Engineer: The target is Hcp, the type VI secretion system tube protein from Rahnella.

Target sequence: MPIPAYLFLTDENGVAIKGGVKVLGREGSIELLSFNHGVSVLFDGNRGRLTGGRKHHAMMLEKEFDCSSPYLFRAVCNNIKLKSAIIKWYQINDAGQEQEFYNMTMEDVVVTNINPKLPHVKHSDQDKFTPCETFGIAYEKITWKFIEGNIQFTDGWSWGHFG

Starting minibinder: HDDGLSPEERRQKDLRIAQRNQQWLRIYMGFARALIAEAEANPGEARLLRGAQAKLRELQAKLREVQELEAEIRAQ

The predicted pose of the binder on its target:
Amino acid sequence: MPIPAYLFLTDENGVAIKGGVKVLGREGSIELLSFNHGVSVLFDGNRGRLTGGRKHHAMMLEKEFDCSSPYLFRAVCNNIKLKSAIIKWYQINDAGQEQEFYNMTMEDVVVTNINPKLPHVKHSDQDKFTPCETFGIAYEKITWKFIEGNIQFTDGWSWGHFG
Amino acid sequence: HDDGLSPEERRQKDLRIAQRNQQWLRIYMGFARALIAEAEANPGEARLLRGAQAKLRELQAKLREVQELEAEIRAQ
């Protein structure tokens, strides 16, 4: 089973928004059950060329219901701008230890949506139902960092608008 | 697909899942209603009121969808 990614959130004042994770060294984070994000360019199929700059998409995430859930629900309803979001990715190193190898650091973050994740009525395995939710985040700025070699790139939501 | 259940056993499983989905939606609707009540008690919370009301409408629509699916399954 792969090592999950962990999300660390701070509220509008930079104070940690506590999740349910109890793993040593990651306490109070949010374990991500799924992650979907992309940055794309638009392409004009009729003319075979790019039509503009790049477009950031909301980062779509899944988590179990935990102590952060009511706060995130309120954040959507009140359009609260969170100070930061950091996602950390881990792998097993040569010594057999979990080691962070990649992270995403986001600033000025908005929770765009939050919804209960409902098992599909006709195709679910009820024995594995756990209260889960999906939520989206958007950001003003993001930095992707591969830790080995300190390889990183910073981009912004509004930096690559159409024309 | 074929999970080794009889047609009636599958139908009852589907109904249980639909009922659980409705319960979960009602928990979220409770969050929205609590925020609406808070915002109504505080006139300076117009944004919270609008956001919570919008979210409640979304959840109510999802609840109606699950209720309709439940009704379709019961009619089989």
């Amino acid at each position: 089973m792969p090592i999950p990614a962990y999300l660390f959130l701070t509220d509008e004042n930079g104070v940690a928004i506590k999740g349910g994770v109890k793993v040593l060294g990651r306490e109070g984070s949010i374990e991500l059950l799924s992650f979907n994000h992309g940055v794309s360019v638009l392409f004009d199929g009729n003319r075979g060329r790019l039509t503009g700059g790049r477009k950031h998409h909301a980062m779509m995430l899944e988590k179990e219901f935990d102590c952060s859930s009511p706060y995130l629900f309120r954040a959507v309803c009140n359009n609260i701008k969170l100070k930061s979001a950091i996602i950390k990715w881990y792998q097993i190193n040569d010594a057999g230890q979990e080691q962070e190898f990649y992270n995403m650091t986001m600033e000025d973050v908005v929770v765009t949506n939050i919804n209960p994740k409902l098992p599909h009525v006709k195709h679910s395995d009820q024995d594995k139902f756990t209260p889960c939710e999906t939520f989206g985040i958007a950001y003003e700025k993001i930095t992707w960092k591969f830790i080995e070699g300190n390889i990183q790139f910073t981009d912004g939501w509004s930096w690559g608008h159409f024309g | 697909h074929d999970d080794g259940l009889s047609p009636e056993e599958r139908r009852q499983k589907d109904l249980r899942i639909a009922q659980r989905n409705q319960q979960w939606l009602r928990i979220y609707m409770g969050f929205a209603r609590a925020l609406i009540a808070e915002a109504e008690a505080n006139p300076g919370e117009a944004r919270l009121l609008r956001g919570a009301q919008a979210k409640l409408r979304e959840l109510q629509a999802k609840l109606r969808e699950v209720q309709e699916l439940e009704a379709e399954i019961r009619a089989q």

Analyst: All structures and binding effects here, however plausible, are computed rather than measured.

Engineer: What happens in the first round, with Arg16→Met, Leu25→Phe and Glu38→Phe in the binder's first helix?

Analyst: The combination is predicted to be severely damaging, and no reliable complex emerges. In the parent sequence, Leu25 rests against target Leu118, Glu38 forms a salt bridge with target Arg74, and Arg16 has no stable contact. Losing the charge pair or crowding Leu118 could be responsible.

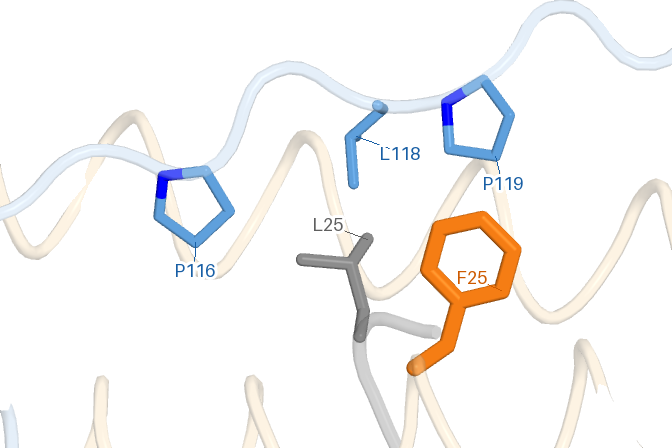
Binder Leu25→Phe, with the old side chain gray, the new one orange, and target Pro116, Leu118 and Pro119 blue. Each close-up shows one of several predicted models, with close polar atoms joined by dashes; only those that persist from model to model count as bonds in the text.

Engineer: What about Arg16→Thr and Tyr28→Gln, with Gly51→Ile in the second helix?

Analyst: Predicted affinity decreases sharply, leaving the binder's placement uncertain. Tyr28 normally lies against target Phe65, Phe73, Asn115 and Pro116 and hydrogen-bonds to Glu133. Glutamine probably cannot cover that largely nonpolar patch, although isoleucine also adds bulk where Gly51 grazes target Cys77.

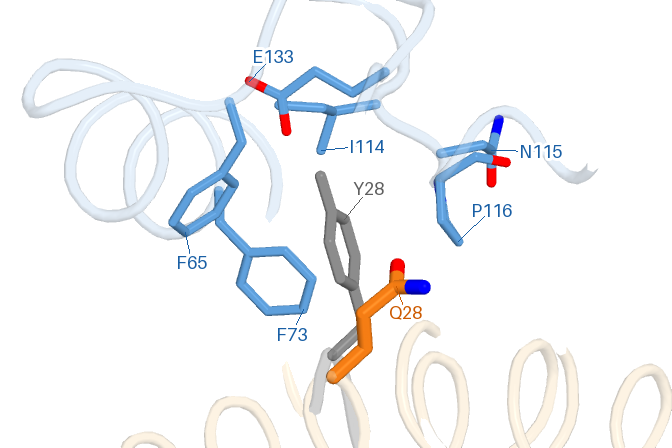
Tyr28→Gln, overlaid on the parent pose, with target Phe65, Phe73, Pro116 and Glu133.

Engineer: How do Leu25→Ser, Leu48→Glu and Lys62→Asn fare?

Analyst: They are strongly disfavored by the calculation, which finds no convincing arrangement. Leu48, in the second helix, originally contacts target Cys77 and Asn78, while Lys62 hydrogen-bonds to target Asn115. Making both leucines polar plausibly sacrifices packing, and asparagine may lack the lysine's reach.

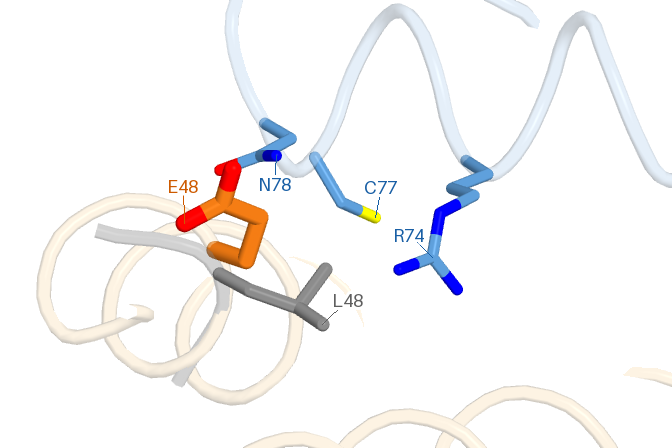
Leu48→Glu, overlaid on the parent pose, with target Arg74, Cys77 and Asn78.

Engineer: And Leu25→Ala and Tyr28→Arg, with Glu45→Leu in the loop?

Analyst: The modelled interface deteriorates badly, with no dependable binding geometry. Alanine offers target Leu118 less surface, and arginine brings a charge to the patch around target Phe73. Both seem likelier causes than replacing Glu45, which only brushes target Asn78.

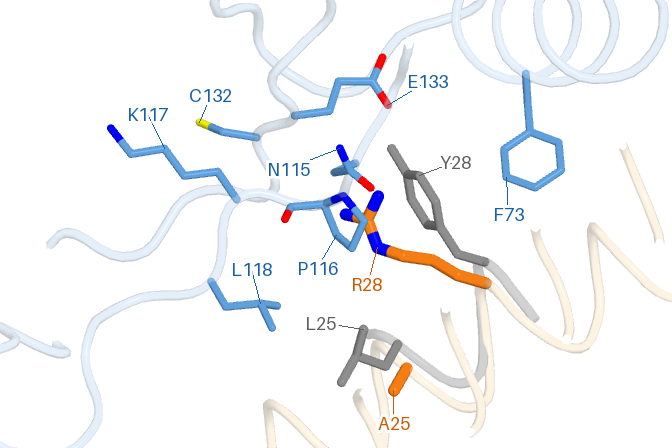
Tyr28→Arg and Leu25→Ala, overlaid on the parent pose, with target Phe73, Pro116, Leu118 and Glu133.

Engineer: What do Lys13→Arg and Tyr28→Phe do?

Analyst: They are predicted to be tolerated, with no clear gain, so the starting design remains the parent sequence. Phe28 loses the hydrogen bond to target Glu133 but keeps the ring's packing and adds target Ile114. In the first helix, residue 13 trades a hydrogen bond to the target's Ser124 backbone for contact with its Asp127, which also gains a salt bridge to binder Arg16. The ring seems more important than the hydroxyl, though the new contacts could mask a cost.

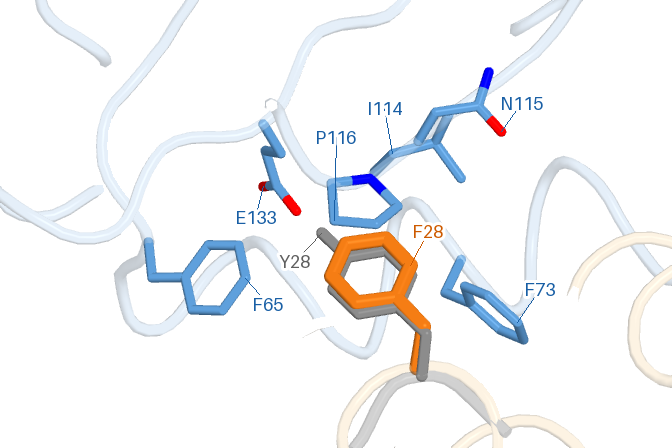
Tyr28→Phe with target Phe65, Phe73, Ile114, Pro116 and Glu133.

Engineer: What about Arg20→Gly alone, in the first helix?

Analyst: Predicted affinity increases, and this becomes the parent sequence. Neither residue holds a lasting contact with the target, and glycine usually destabilizes helices, so the gain has no evident explanation.

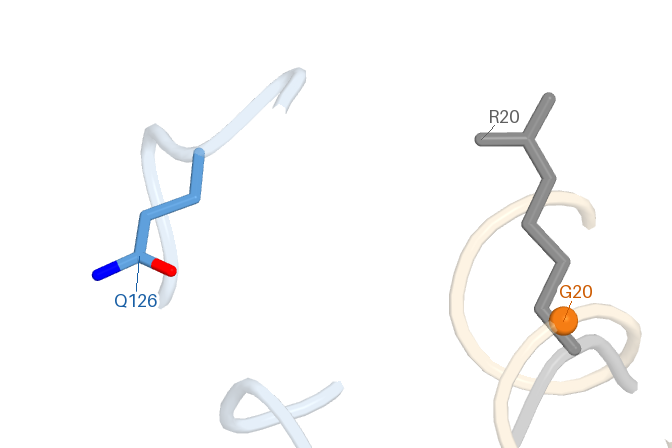
Arg20→Gly with target Gln126.

Engineer: How does the neighboring replacement, Asn21→Phe, turn out?

Analyst: It is predicted to be highly damaging. Asn21 touches target Leu118 and hydrogen-bonds to the backbone of Pro119. Phenylalanine spreads across target Pro116 through Pro119 but cannot make that bond. Binder Asp14 and Ala18 also lose target Val121, and binder Leu25 loses Leu118, suggesting that the ring pushes this stretch of helix out of place.

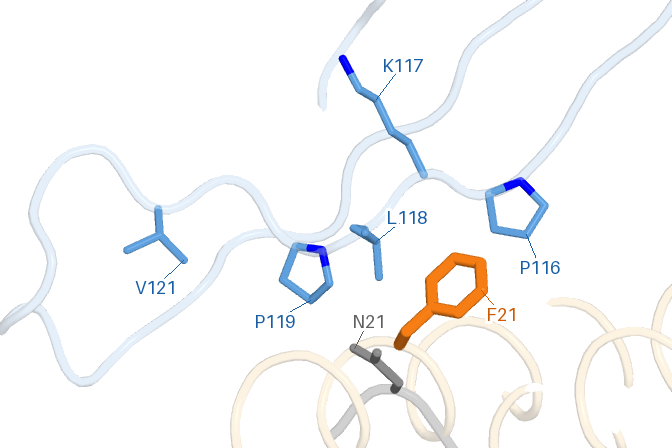
Asn21→Phe with target Pro116, Lys117, Leu118, Pro119 and Val121.

Engineer: Suppose the round combines Leu25→Ile, Phe31→Ile and Lys55→Met.

Analyst: The calculation heavily disfavors it and cannot place the binder reliably. Phe31, in the first helix, covers target Phe65, Pro70 and Phe73. Lys55, in the second, hydrogen-bonds to target Asn115 and the Ile114 backbone. Methionine cannot donate those bonds, and the branched isoleucines may fit poorly, but the effects cannot be separated.

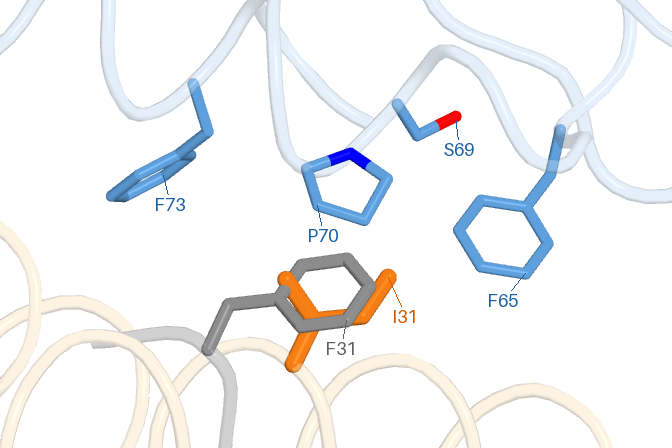
Phe31→Ile with target Phe65, Ser69, Pro70 and Phe73.

Engineer: And Arg47→Lys, early in the second helix?

Analyst: Predicted affinity is essentially unchanged, and the parent sequence keeps arginine. Arg47 lies against target Asn78 and Asn79, whereas lysine only skims Cys77 and Asn78, so the arginine's packing appears to contribute little.

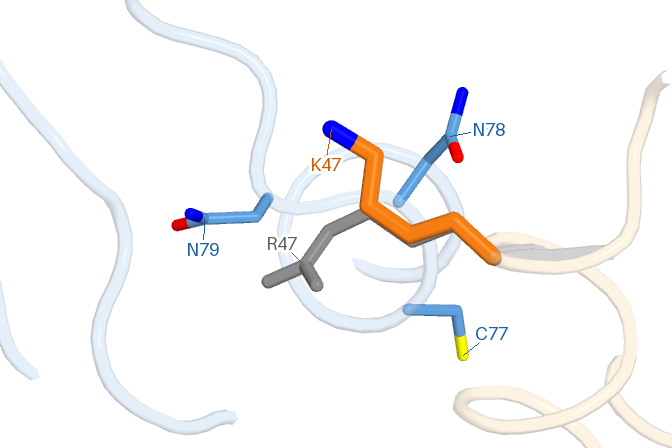
Arg47→Lys with target Cys77, Asn78 and Asn79.

Engineer: What follows from Trp24→Val, Tyr28→Val and Leu48→Phe?

Analyst: The modelled interface deteriorates. Val24 touches a wider patch than Trp24, adding target Phe65, Pro116, Leu118 and Phe129 to Pro131. However, Val28 loses target Asn115 and Glu133, while Phe48 loses target Cys77 and the backbone hydrogen bond to Asn78. Binder Lys55 also gives up its hydrogen bonds, so the second helix may sit less well.

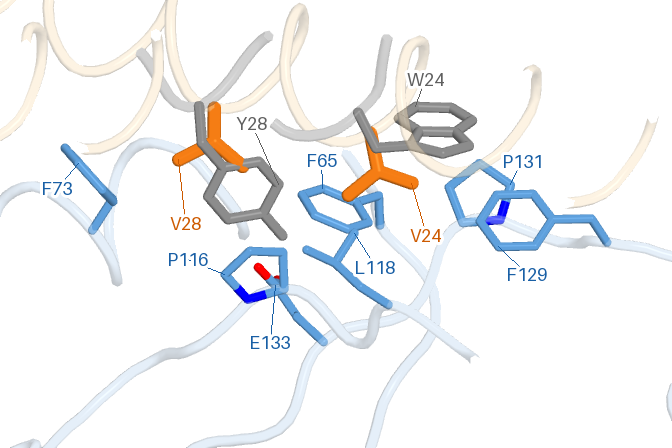
Trp24→Val and Tyr28→Val with target Phe65, Phe73, Pro116, Pro131 and Glu133.

Engineer: What does Glu58→His do in the second helix?

Analyst: Predicted affinity decreases. Either residue only grazes target Asn115, so direct contacts do not explain it. The effect may be indirect: binder Lys62 loses its hydrogen bond to Asn115 and binder Ile73 leaves target Lys122, although binder Trp24 gains a bond to the target's Cys132 backbone.

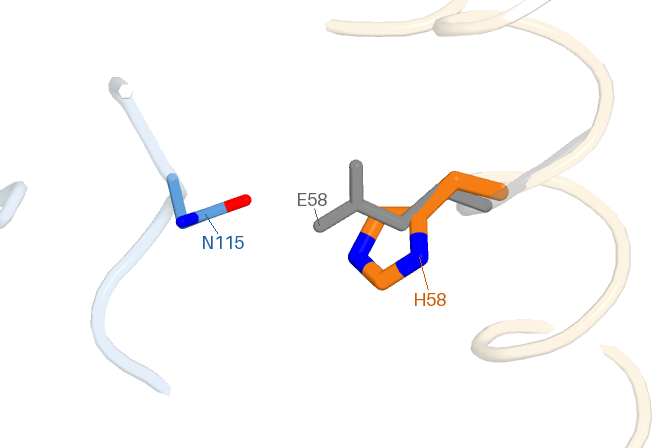
Glu58→His with target Asn115.

Engineer: How about Asp2→Asn, near the binder's amino terminus, with Trp24→Ser?

Analyst: The pair is predicted to be advantageous and joins Gly20 in the parent sequence. Residue 2 has no persistent target contact in either form. Ser24 touches target Phe65, where tryptophan touched Pro131. Binder Tyr28 gains target Ile114, and binder Phe31 exchanges target Phe65 for Ser69, though Lys62 loses its bond to target Asn115. A smaller residue 24 may let the helix settle differently, but neither replacement is tested alone.

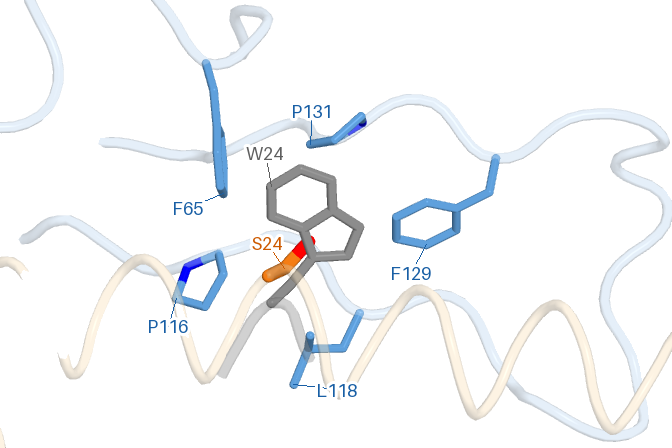
Trp24→Ser with target Phe65, Pro116, Leu118, Phe129 and Pro131.

Engineer: What comes of Ala18→Val, Phe31→Trp and Arg47→Gln?

Analyst: The modelled interface improves, and all three are carried forward. Trp31 keeps target Ser69, Pro70 and Phe73 while also reaching Phe65. Gln47 retains target Asn78 and adds a hydrogen bond to the Cys77 backbone. The broader ring and new bond plausibly outweigh the losses: Val18 and binder Leu69 now only brush target Val121, binder Asp14 leaves target Lys122, and Tyr28 packs less against target Glu133 while keeping its hydrogen bond.

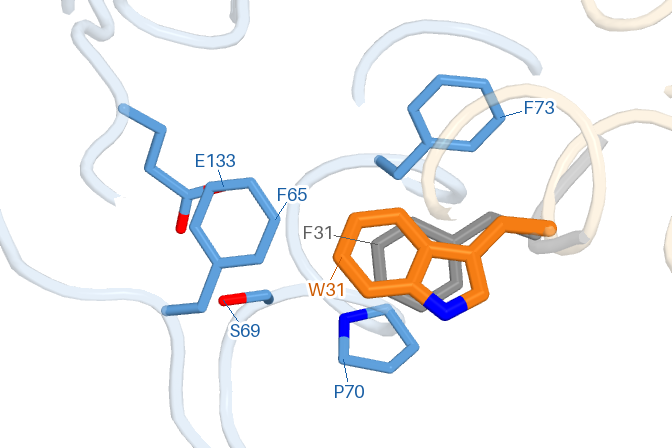
Phe31→Trp with target Phe65, Ser69, Pro70 and Phe73.

Engineer: And a round with Leu25→Tyr, Tyr28→Arg and Glu45→Lys?

Analyst: Predicted affinity decreases steeply, and no trustworthy complex results. Arginine again removes the ring lying against target Phe65, Phe73 and Pro116, while Tyr25 may be too bulky beside target Leu118. Glu45 has only a glancing contact with target Arg74, though reversing its charge could contribute.

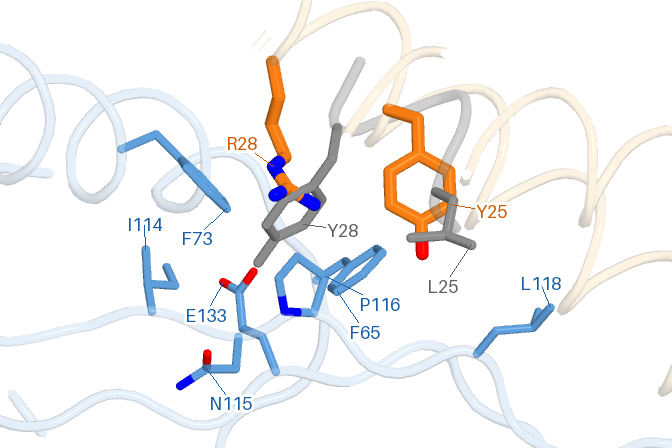
Tyr28→Arg and Leu25→Tyr with target Phe65, Phe73, Pro116, Leu118 and Glu133.

Engineer: What about Ala52→Leu and Lys55→Tyr, both in the second helix?

Analyst: Together they are predicted to be very damaging, leaving the binding mode unresolved. Ala52 lightly touches target Cys77. Lys55 runs along target Phe73 and Cys77 and bonds to Ile114 and Asn115. Bulkier residues probably crowd this area while removing the lysine's amino group.

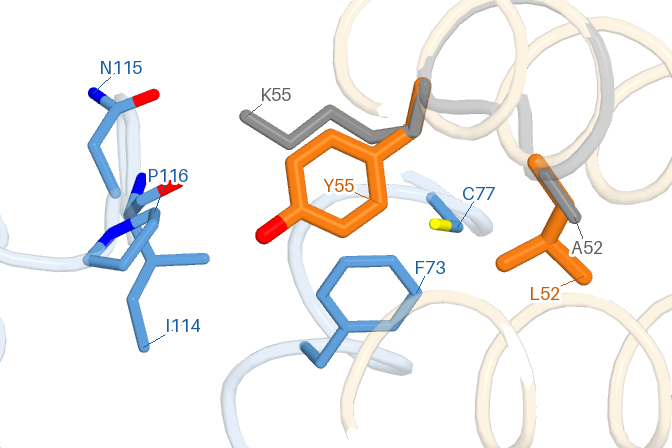
Lys55→Tyr and Ala52→Leu, overlaid on the parent pose, with target Phe73, Cys77, Ile114 and Asn115.

Engineer: How does Leu69→Ala fare, farther along that helix?

Analyst: It is predicted to be tolerated without benefit, so leucine stays. Only a marginal contact with target Val121 disappears, which fits a peripheral role.

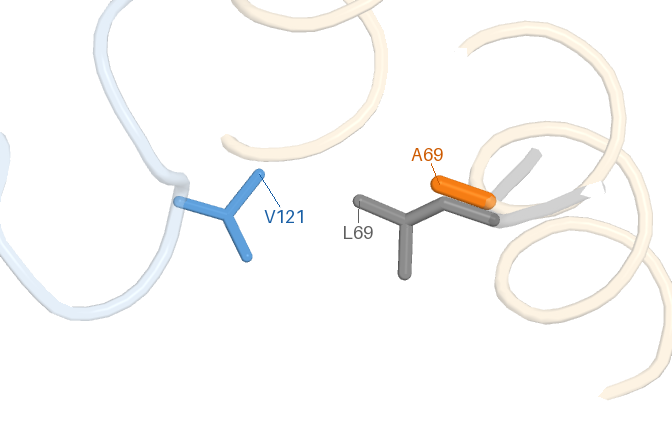
Leu69→Ala with target Val121.

Engineer: What happens with Leu25→Met, Leu48→Tyr and Lys62→Arg?

Analyst: This set is strongly disfavored by the calculation. Met25 still meets target Leu118, and Arg62, like the lysine, makes only faint contact. Tyr48 touches target Asn78 but loses the backbone hydrogen bond to it and the packing against Arg74. Binder Gln47 loses target Cys77 and Asn78, and Trp31 loses target Phe65. Disruption around residue 48 is a plausible cause, and a new salt bridge from binder Lys13 to target Asp127 does not compensate.

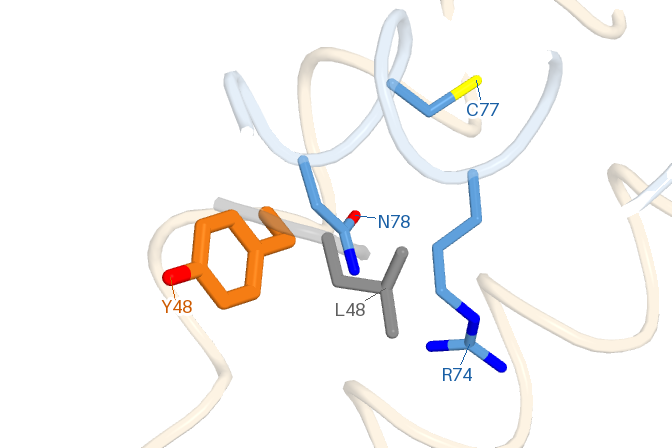
Leu48→Tyr with target Arg74, Cys77 and Asn78.

Engineer: Which design is best overall?

Analyst: The one carrying Asp2→Asn, Ala18→Val, Arg20→Gly, Trp24→Ser, Phe31→Trp and Arg47→Gln. The calculation strongly favors it over the start and models its interface with confidence.

Its sequence is: HNDGLSPEERRQKDLRIVQGNQQSLRIYMGWARALIAEAEANPGEAQLLRGAQAKLRELQAKLREVQELEAEIRAQ

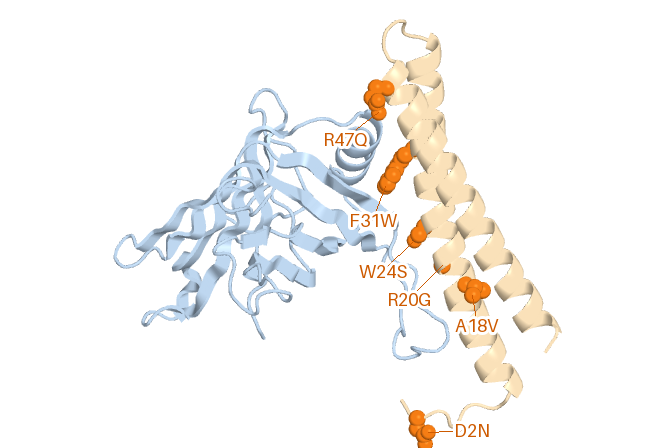
The final complex, with the target pale blue, the binder pale orange, and side chains that differ from the start as orange spheres.

Engineer: So what does this target want from a binder?

Analyst: The predictions favor aromatic rings at binder positions 28 and 31, over target Phe65 and Phe73. Tyrosine or phenylalanine serves at 28, and tryptophan at 31 belongs to the best combination. Binder Ala32, Leu35 and Leu59 complete the nonpolar cover of Phe73.

Around that core, they favor well-placed polar groups: Asn21 bonding to the target's Pro119 backbone, and Lys55 to its Ile114 backbone and Asn115. The best design also pairs Gln47 with target Cys77 and Glu38 with target Arg74. It keeps leucine at 25, against target Leu118, and at 48, against target Asn78, while a small serine suffices at 24. Of these preferences, only Asn21 is isolated by a single replacement.

The predictions argue against phenylalanine at 21 and histidine at 58, and against combinations that remove the ring at 28 or 31, replace Leu25 or Leu48, or give up Lys55. A larger side chain looks useful only where the neighboring hydrogen bonds survive.